# Nanobody substitutions against a response regulator receiver protein

Target, response regulator receiver protein: MNKTEILVVGRHEQILETVVRLINNNPEWHGVGALTNAEAIQLFNHEVFDLVLLSSGIDKTEENDLRAYFIDHRPNTLIVQHYGGGSGLLTAEIYEALKNKQ

Starting nanobody, numbered sequentially along the chain: EVQLVESGGGVVQPGGSLRLSCAASGFNFRIILEYWYRQAAGIERELIASIYDDGRLNYADSVKGRFTISRDNSENTMYLQMNSLRAEDTGLYYCVKWLLDLDDPDDLDAVWGQGTLVTVSS

This is the structural model for those sequences.
């Protein structure tokens, strides 16, 4: 039926493409990626996301700006920091975050 | 399998300098992104410097002009030169490397060091 919508925000093209591909391999999930705050905000304004996954490597000022924007516009948005790990760890992190939403 | 070895932390007076290093051991990987985080007591981790596989650099505003990130690809070693150190630079400094497995493009992983302590005090 409806997939879980996941926005991934990162700063490295190859890392972001890999993370998004891994998310989209799960038939329950749909992932899209953004490399900049402007891109992330544009996507966030055009689609309702169940989860925003912030990749490592985003500086604190930019992270705070994103969190403030997302909370101001949709206060219930789940925002999770992804610090790394292999493909299996990514899947577990997303499931754990979604589980805690309920 | 891949381990990061951090060194160079210690106690230094304000205005002093330290050079941190972080070497990756192992083989059959490509390093595509490297960075340093720091964590002071009671504060969330802060990204302070990044170096990309294409050579792009990024620095937190709090360290610009004082810290320099660099790397030696022949030794898989990243460095952080820290000059004009201040009390607020005190914290645990983590190196992080994103590694791509050369045999499996889906096996992309971030490996973290254990952290090296930097204390800036008189």
């Amino acid at each position: 039926m409806n997939k879980t919508e996941i926005l991934v925000v990162g700063r490295h093209e190859q890392i972001l493409e890999t993370v998004v591909r891994l998310i989209n391999n799960n038939p329950e999930w749909h992932g899209v990626g953004a490399l900049t705050n402007a891109e992330a905000i544009q996507l966030f304004n055009h689609e309702v996301f169940d989860l925003v996954l912030l990749s490592s490597g985003i500086d604190k000022t930019e992270e705070n700006d994103l969190r403030a924007y997302f909370i101001d516009h949709r206060p219930n948005t789940l925002i999770v920091q992804h610090y790394g790990g292999g493909s299996g760890l990514l899947t577990a992190e997303i499931y754990e975050a979604l589980k805690n939403k309920q | 399998e891949v381990q990061l070895v951090e060194s160079g932390g210690g106690v230094v007076q304000p205005g002093g300098s330290l050079r941190l290093s972080c070497a990756a051991s192992g083989f059959n990987f490509r390093i595509i992104l490297e960075y340093w985080y720091r964590q002071a007591a009671g504060i969330e981790r802060e990204l302070i410097a990044s170096i990309y596989d294409d050579g792009r650099l990024n620095y937190a505003d709090s360290v610009k002009g004082r810290f320099t990130i660099s790397r030696d690809n022949s030794e898989n070693t990243m460095y952080l030169q820290m000059n004009s150190l201040r009390a607020e630079d005190t914290g645990l400094y983590y190196c992080v490397k994103w590694l791509l497995d050369l045999d499996d493009p889906d096996d992309l992983d971030a490996v973290w060091g254990q952290g090296t302590l930097v204390t800036v005090s008189s």

All structures and outcomes here are computed predictions, and none has been tested experimentally.

## CDR2 and CDR3

The first design changes binder Arg56 to Asp in CDR2 and Pro105 to Glu in CDR3. Arg56 grazes target Arg11, and Pro105 grazes target Thr18 and Arg21. Predicted affinity for the pair: compromised. No reliable bound arrangement emerges, so neither substitution can be singled out. The parent sequence, meaning the best design so far, changes only when a design improves on it.

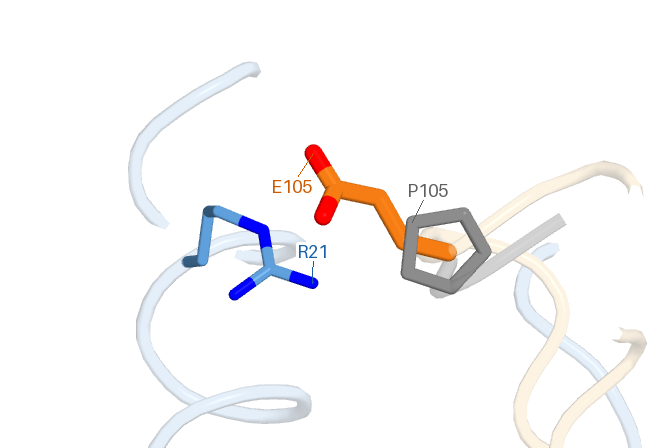
Pro105 to Glu near target Arg21, with the old side chain gray, the new one orange and the target blue. Here and below, any dashes link polar atoms that lie close in one sampled model; only those that persist from model to model count as bonds in the text.

Binder Asn58, which has no steady target partner, changes to His. This mutant looks like an improvement in predicted binding and becomes the parent sequence. His58 hydrogen-bonds to target Asp59 and rests against it, suggesting that the larger polar ring bridges a gap that Asn leaves open.

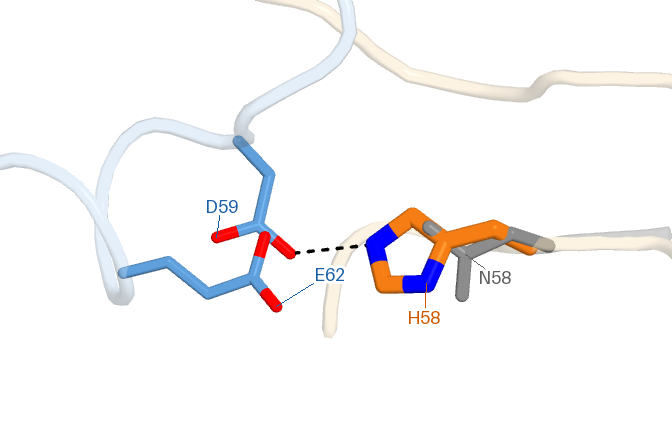
Asn58 to His, with target Asp59 and Glu62.

Next come binder Asp53 to Asn and Asp106 to Ser. Asp53 hydrogen-bonds to target His12, and Asp106 forms a salt bridge with target Arg21. The variant's modelled binding underperforms the parent sequence. Its placement is uncertain; losing the salt bridge is a plausible cause, but that substitution is not isolated.

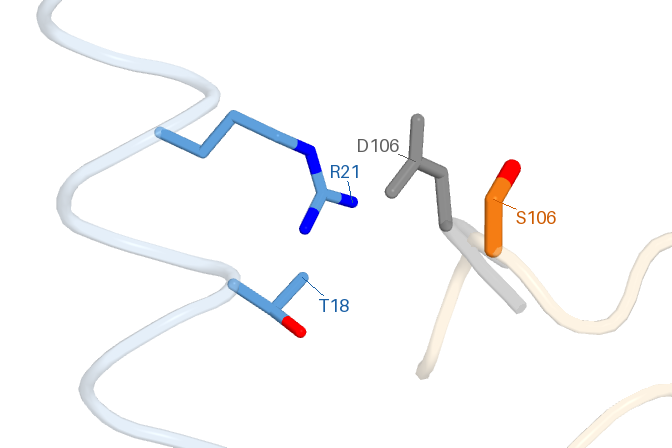
Asp106 to Ser, with target Thr18 and Arg21.

## Around target Arg11, His12 and Ile15

Binder Asp53 to Val replaces the hydrogen-bond partner of target His12. This variant is predicted to bind less tightly than the parent sequence. Val53 finds no lasting contact, and binder Ile32 loses its packing against target His12, so the branched side chain may disturb the local fit.

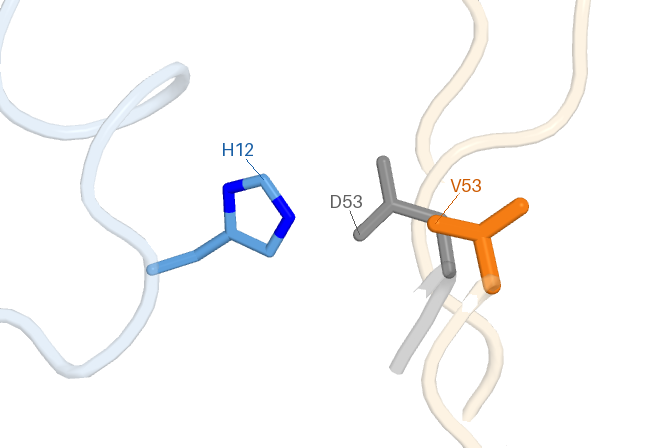
Asp53 to Val beside target His12.

Binder Arg56, which in the current parent forms a salt bridge with target Glu13, changes to His. Affinity is estimated to be close to that of the parent sequence. His56 has no steady partner, which suggests that the bridge contributes little.

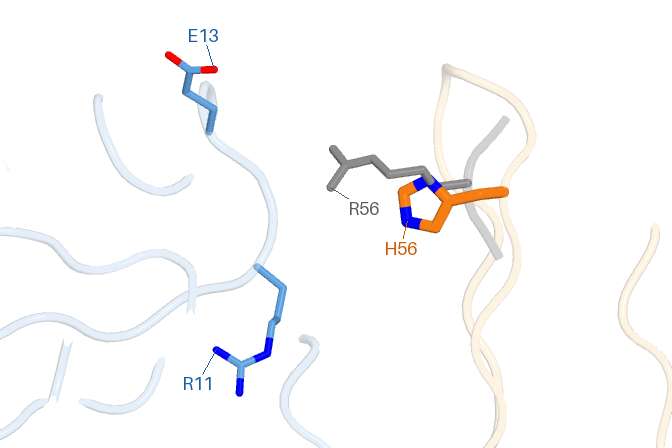
Arg56 to His, with target Arg11 and Glu13.

Binder Leu33 to Arg alters a CDR1 residue lying against target His12 and Ile15. The substitution is predicted to strongly disfavor binding. The complex has no dependable geometry, perhaps because a long, charged side chain suits this nonpolar contact poorly.

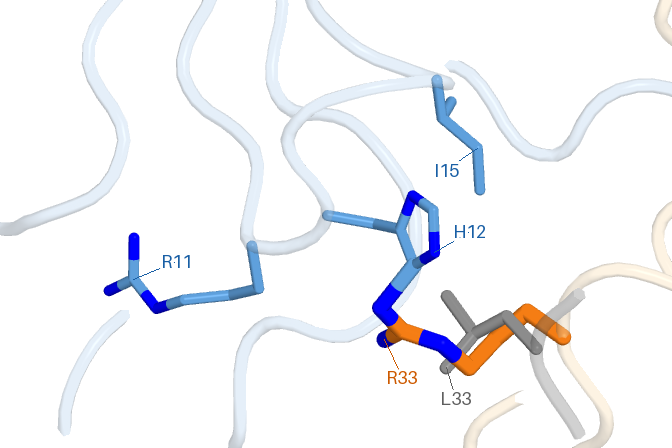
Leu33 to Arg, with target Arg11, His12 and Ile15.

Binder Asp53 to Ala again replaces the side chain bonded to target His12. Predicted affinity: essentially unaltered. Ala53 makes no steady contact, while binder Tyr35, Tyr37 and Tyr52 gain hydrogen bonds to the target backbone. The Asp53 bond thus appears dispensable, and the cost of Val more likely reflects its shape.

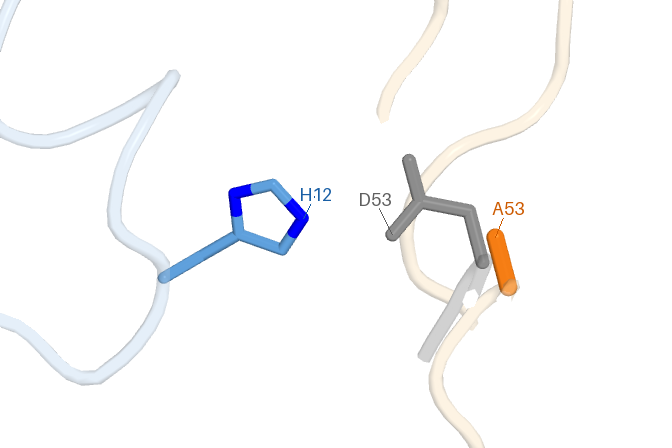
Asp53 to Ala beside target His12.

Binder Leu33 to Lys returns to the contact with target His12 and Ile15. In the predictions, this mutant looks like a large step backward. It cannot be placed reliably. As with Arg, the likely cost is partly burying a charge where leucine provides hydrophobic packing.

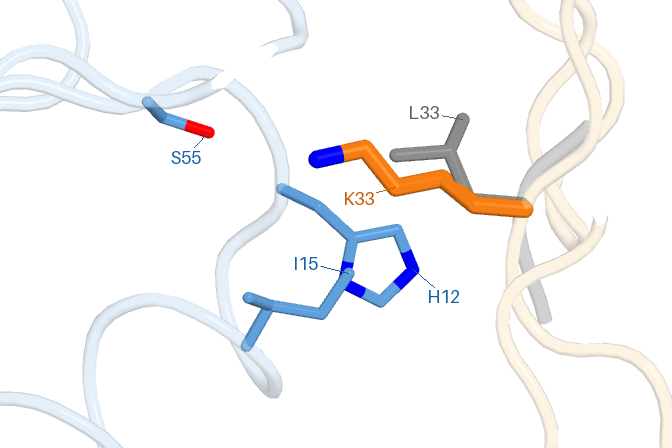
Leu33 to Lys, overlaid on the earlier design's pose, with target His12, Ile15 and Ser55.

Binder Arg56 to Lys and His58 to Tyr change the partners of target Glu13 and Asp59, respectively. Computed binding falls short of the parent sequence. Lys56 loses the salt bridge, and Tyr58 touches target Asp59 without a hydrogen bond. Packing against target Arg11 and His12 also thins. Since His56 loses the same bridge at little cost, Tyr58 is the likelier cause, though it is not isolated.

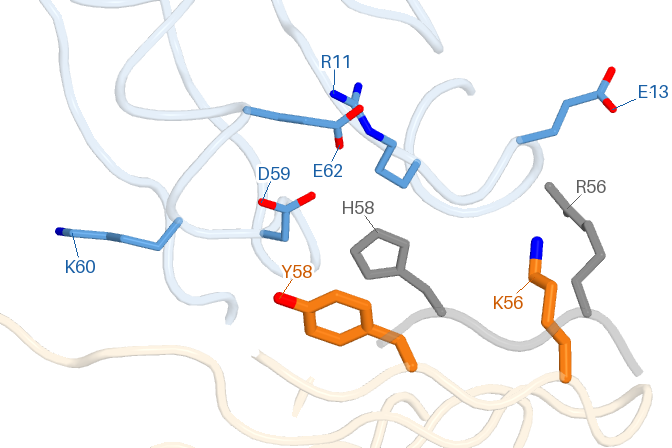
His58 to Tyr and Arg56 to Lys, with target Arg11, Glu13, Asp59, Lys60 and Glu62.

Binder Ile32 to Leu is paired with Pro105 to Glu. Ile32 lies against target His12 and Ile15 and bonds to the histidine through its backbone, while Pro105 skims target Thr18. The variant is predicted to bind more tightly than the parent sequence, and both substitutions carry forward. Leu32 keeps the old contacts and reaches target Gln14, which also gains a hydrogen bond from binder Arg30. Glu105 only brushes target Thr18 and Arg21. A better CDR1 fit may explain the gain, but the credit belongs to the pair.

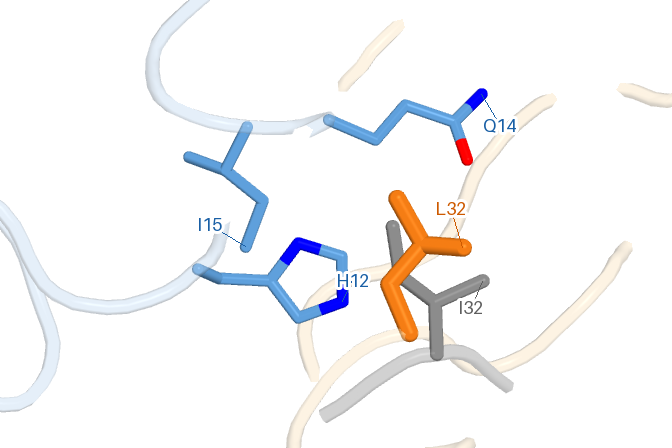
Ile32 to Leu, with target His12, Gln14 and Ile15.

## Target Thr18 and the glycine-rich loop

Binder Leu108 to Arg changes a CDR3 residue seated on target helix residues Ile15 and Thr18. Affinity is estimated to be far lower than that of the parent sequence. No well-defined complex results, plausibly because a bulky charge cannot replace leucine against the helix.

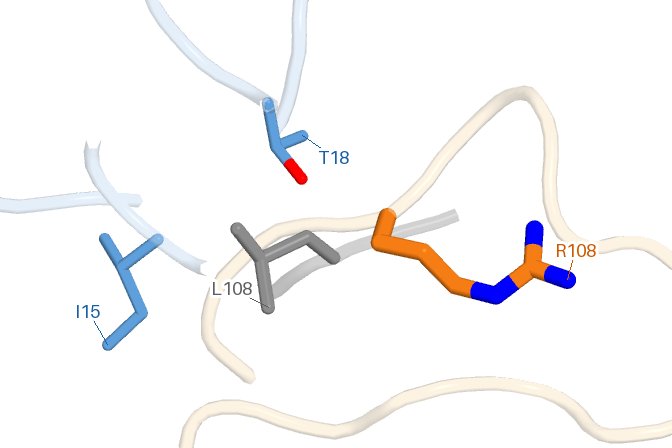
Leu108 to Arg, with target Ile15 and Thr18.

Binder Ala110, in faint contact with the target loop from Tyr83 to Gly86, changes to Thr. The modelled influence on binding is neutral. Thr110 meets target Gly84 and hydrogen-bonds to the backbone of target Gly85, which may merely repay the cost of stripping water from its hydroxyl.

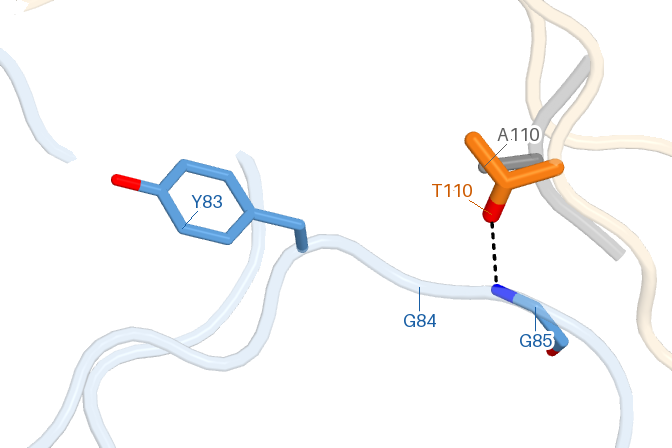
Ala110 to Thr, with target Tyr83, Gly84 and Gly85.

Binder Trp98 and Leu108 both change to Asn. Trp98 covers target Ile15, Ser56 and Gly84, and Leu108 covers target Ile15 and Thr18. Predicted affinity: about the same. Asn98 still touches target Ile15, Asn108 hydrogen-bonds to target Thr18, and binder Asp107 and Asp109 gain bonds to target Ser87 and Gly88. Polar contacts seem to offset the lost packing.

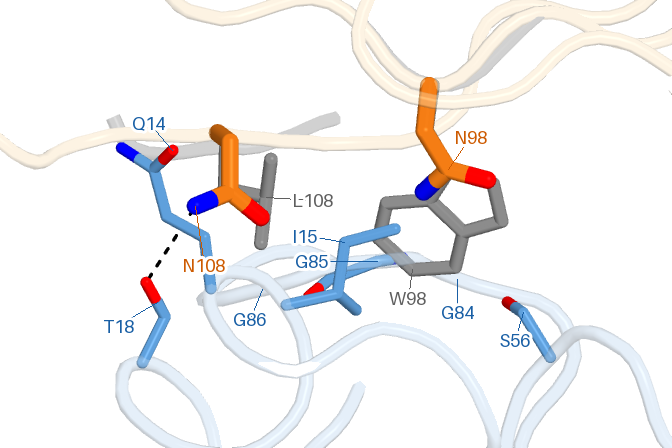
Leu108 to Asn and Trp98 to Asn, with target residues including Ile15, Thr18, Ser56 and Gly84.

## From target Arg11 to Ser56

Binder Tyr52 to Glu replaces a CDR2 ring resting on target Arg11 and His12. This mutant looks like a step backward in predicted binding. Glu52 retains only the histidine contact, and binder Arg56 loses its bond to the backbone of target Arg11. A broad ring apparently serves better here than a negative charge, even beside arginine.

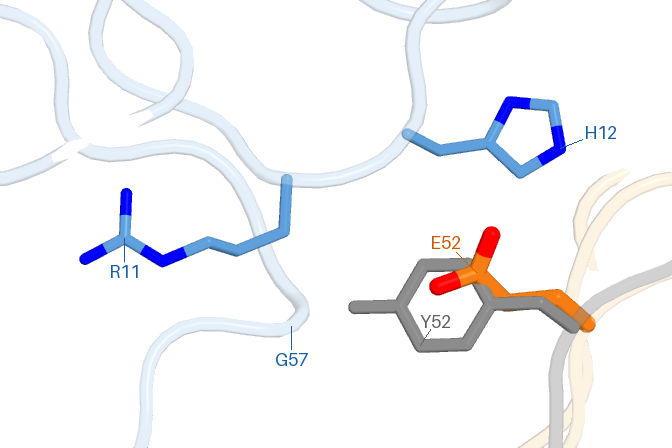
Tyr52 to Glu, with target Arg11, His12 and Gly57.

Binder Leu108, on target Ile15 and Thr18, and binder Ala110, at the edge of the target's glycine-rich loop, both change to Phe. Modelled binding underperforms the parent sequence. Phe108 leaves target Ile15 and spreads over target Thr18, Val19, Leu22, Gly86 and Ser87. Phe110 occupies target Ser56 and Gly84, which binder Trp98 gives up. The new rings may displace useful packing despite their wider reach.

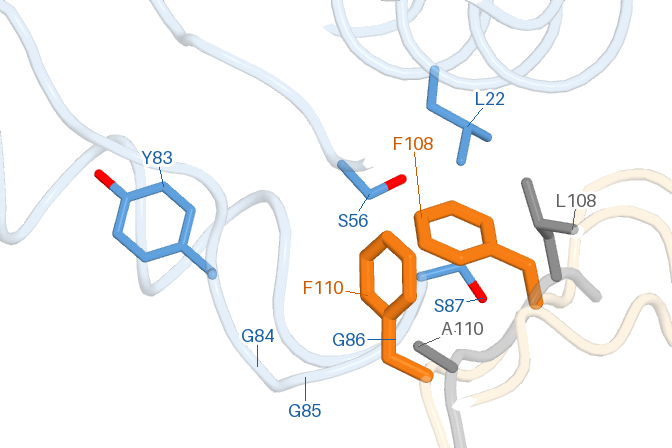
Leu108 to Phe and Ala110 to Phe, with target Leu22, Ser56 and Tyr83 through Ser87.

Binder Tyr35 to Ile changes a CDR1 residue that now only grazes target Ser56. The substitution is predicted to strongly favor binding and enters the parent sequence. Ile35 lightly touches target Ser56 and Gly57, which does not explain so large a gain. Binder Trp98 gains a hydrogen bond to target Ser56, and the binder Leu108 backbone gains one to target Ser87, so removing the ring may let CDR3 settle better.

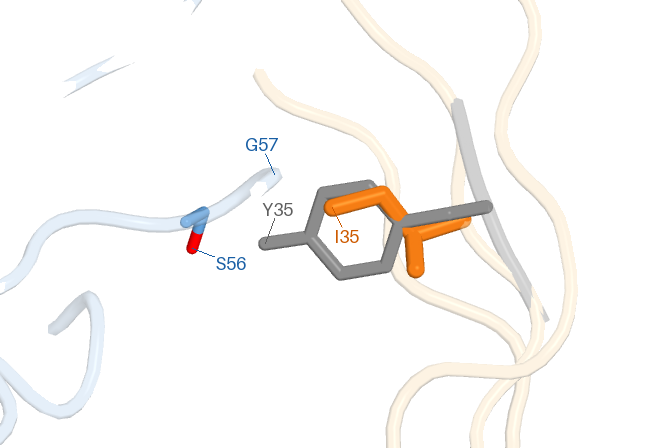
Tyr35 to Ile, with target Ser56 and Gly57.

## Around target Gly84, Ser87 and Asp59

Binder Ala110, now resting on target Gly84, changes to Arg. Predicted affinity: essentially unaltered. Arg110 lies against target Tyr83 and hydrogen-bonds to target Ser56 and the Gly84 backbone. Binder Trp98 and His58 each lose some packing, which may cancel the benefit.

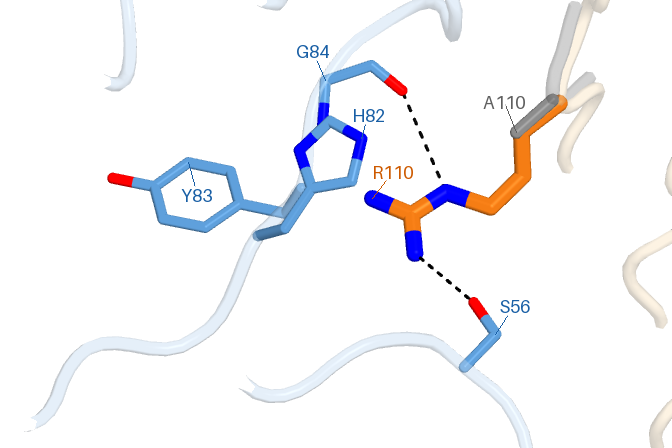
Ala110 to Arg, with target Ser56, His82, Tyr83 and Gly84.

Binder Asp107 to Gly removes a side chain that skims target Ser87. For predicted binding, this looks like a wash. Gly107 has no steady partner; the binder backbone loses bonds to target Ser87 and gains one to target Arg21, possibly an even trade.

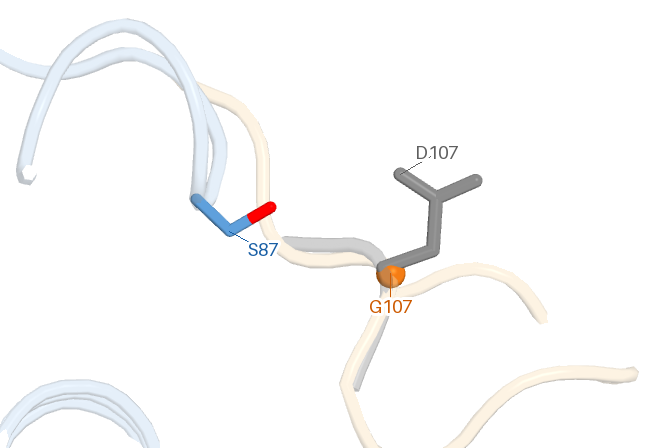
Asp107 to Gly beside target Ser87.

Binder His58 to Tyr is combined with Leu100 to Asn. His58 bonds to and lies against target Asp59, while Leu100 brushes target Gln14. Computed binding trails the parent sequence. Both new residues preserve those contacts, but binder Arg30 and Leu32 lose hold of target Gln14, and binder Arg56 loses its bond to target Arg11. The cost appears indirect and cannot be assigned to either substitution.

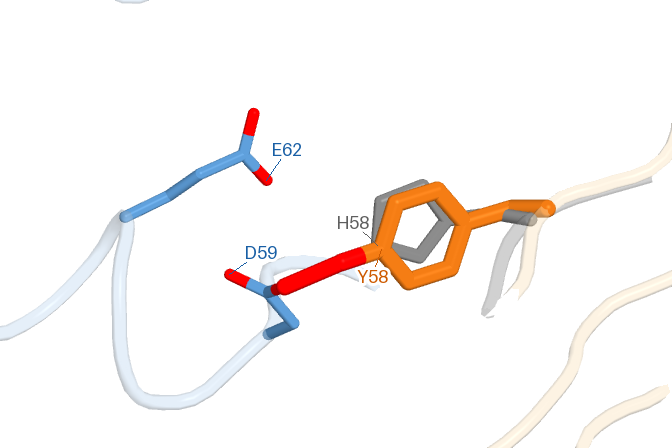
His58 to Tyr, with target Asp59 and Glu62.

## The whole interface

The best design carries Ile32 to Leu, Tyr35 to Ile, Asn58 to His and Pro105 to Glu. It is predicted to bind far better than the start, with a confidently modelled interface.

Final sequence: EVQLVESGGGVVQPGGSLRLSCAASGFNFRILLEIWYRQAAGIERELIASIYDDGRLHYADSVKGRFTISRDNSENTMYLQMNSLRAEDTGLYYCVKWLLDLDDEDDLDAVWGQGTLVTVSS

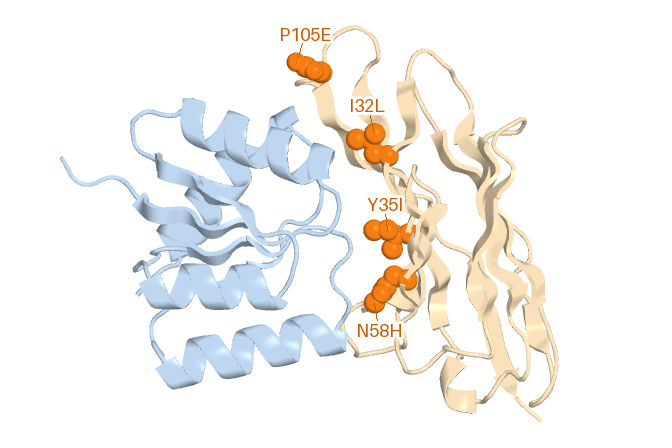
The final complex, with the target pale blue, the binder pale orange and side chains that differ from the start as orange spheres.

The predictions favor nonpolar packing on target His12 and Ile15 from binder Leu32 and Leu33, with an aromatic Tyr52 against target Arg11. They also favor Ile over Tyr at binder position 35, and a hydrogen-bonding His58 facing target Asp59. In CDR3, Trp98 and Leu108 span the target's helix and glycine-rich loop, although paired Asn residues do about as well, and Asp106 supplies a negative charge opposite target Arg21.

The predictions most strongly disfavor Arg or Lys at binder position 33 and Arg at 108. They also disfavor binder Glu52, Val53, paired Phe at 108 and 110, and both combinations containing Tyr58. Binder positions 56, 107 and 110 tolerate some variation, but extra contacts at 110 bring no predicted gain in affinity.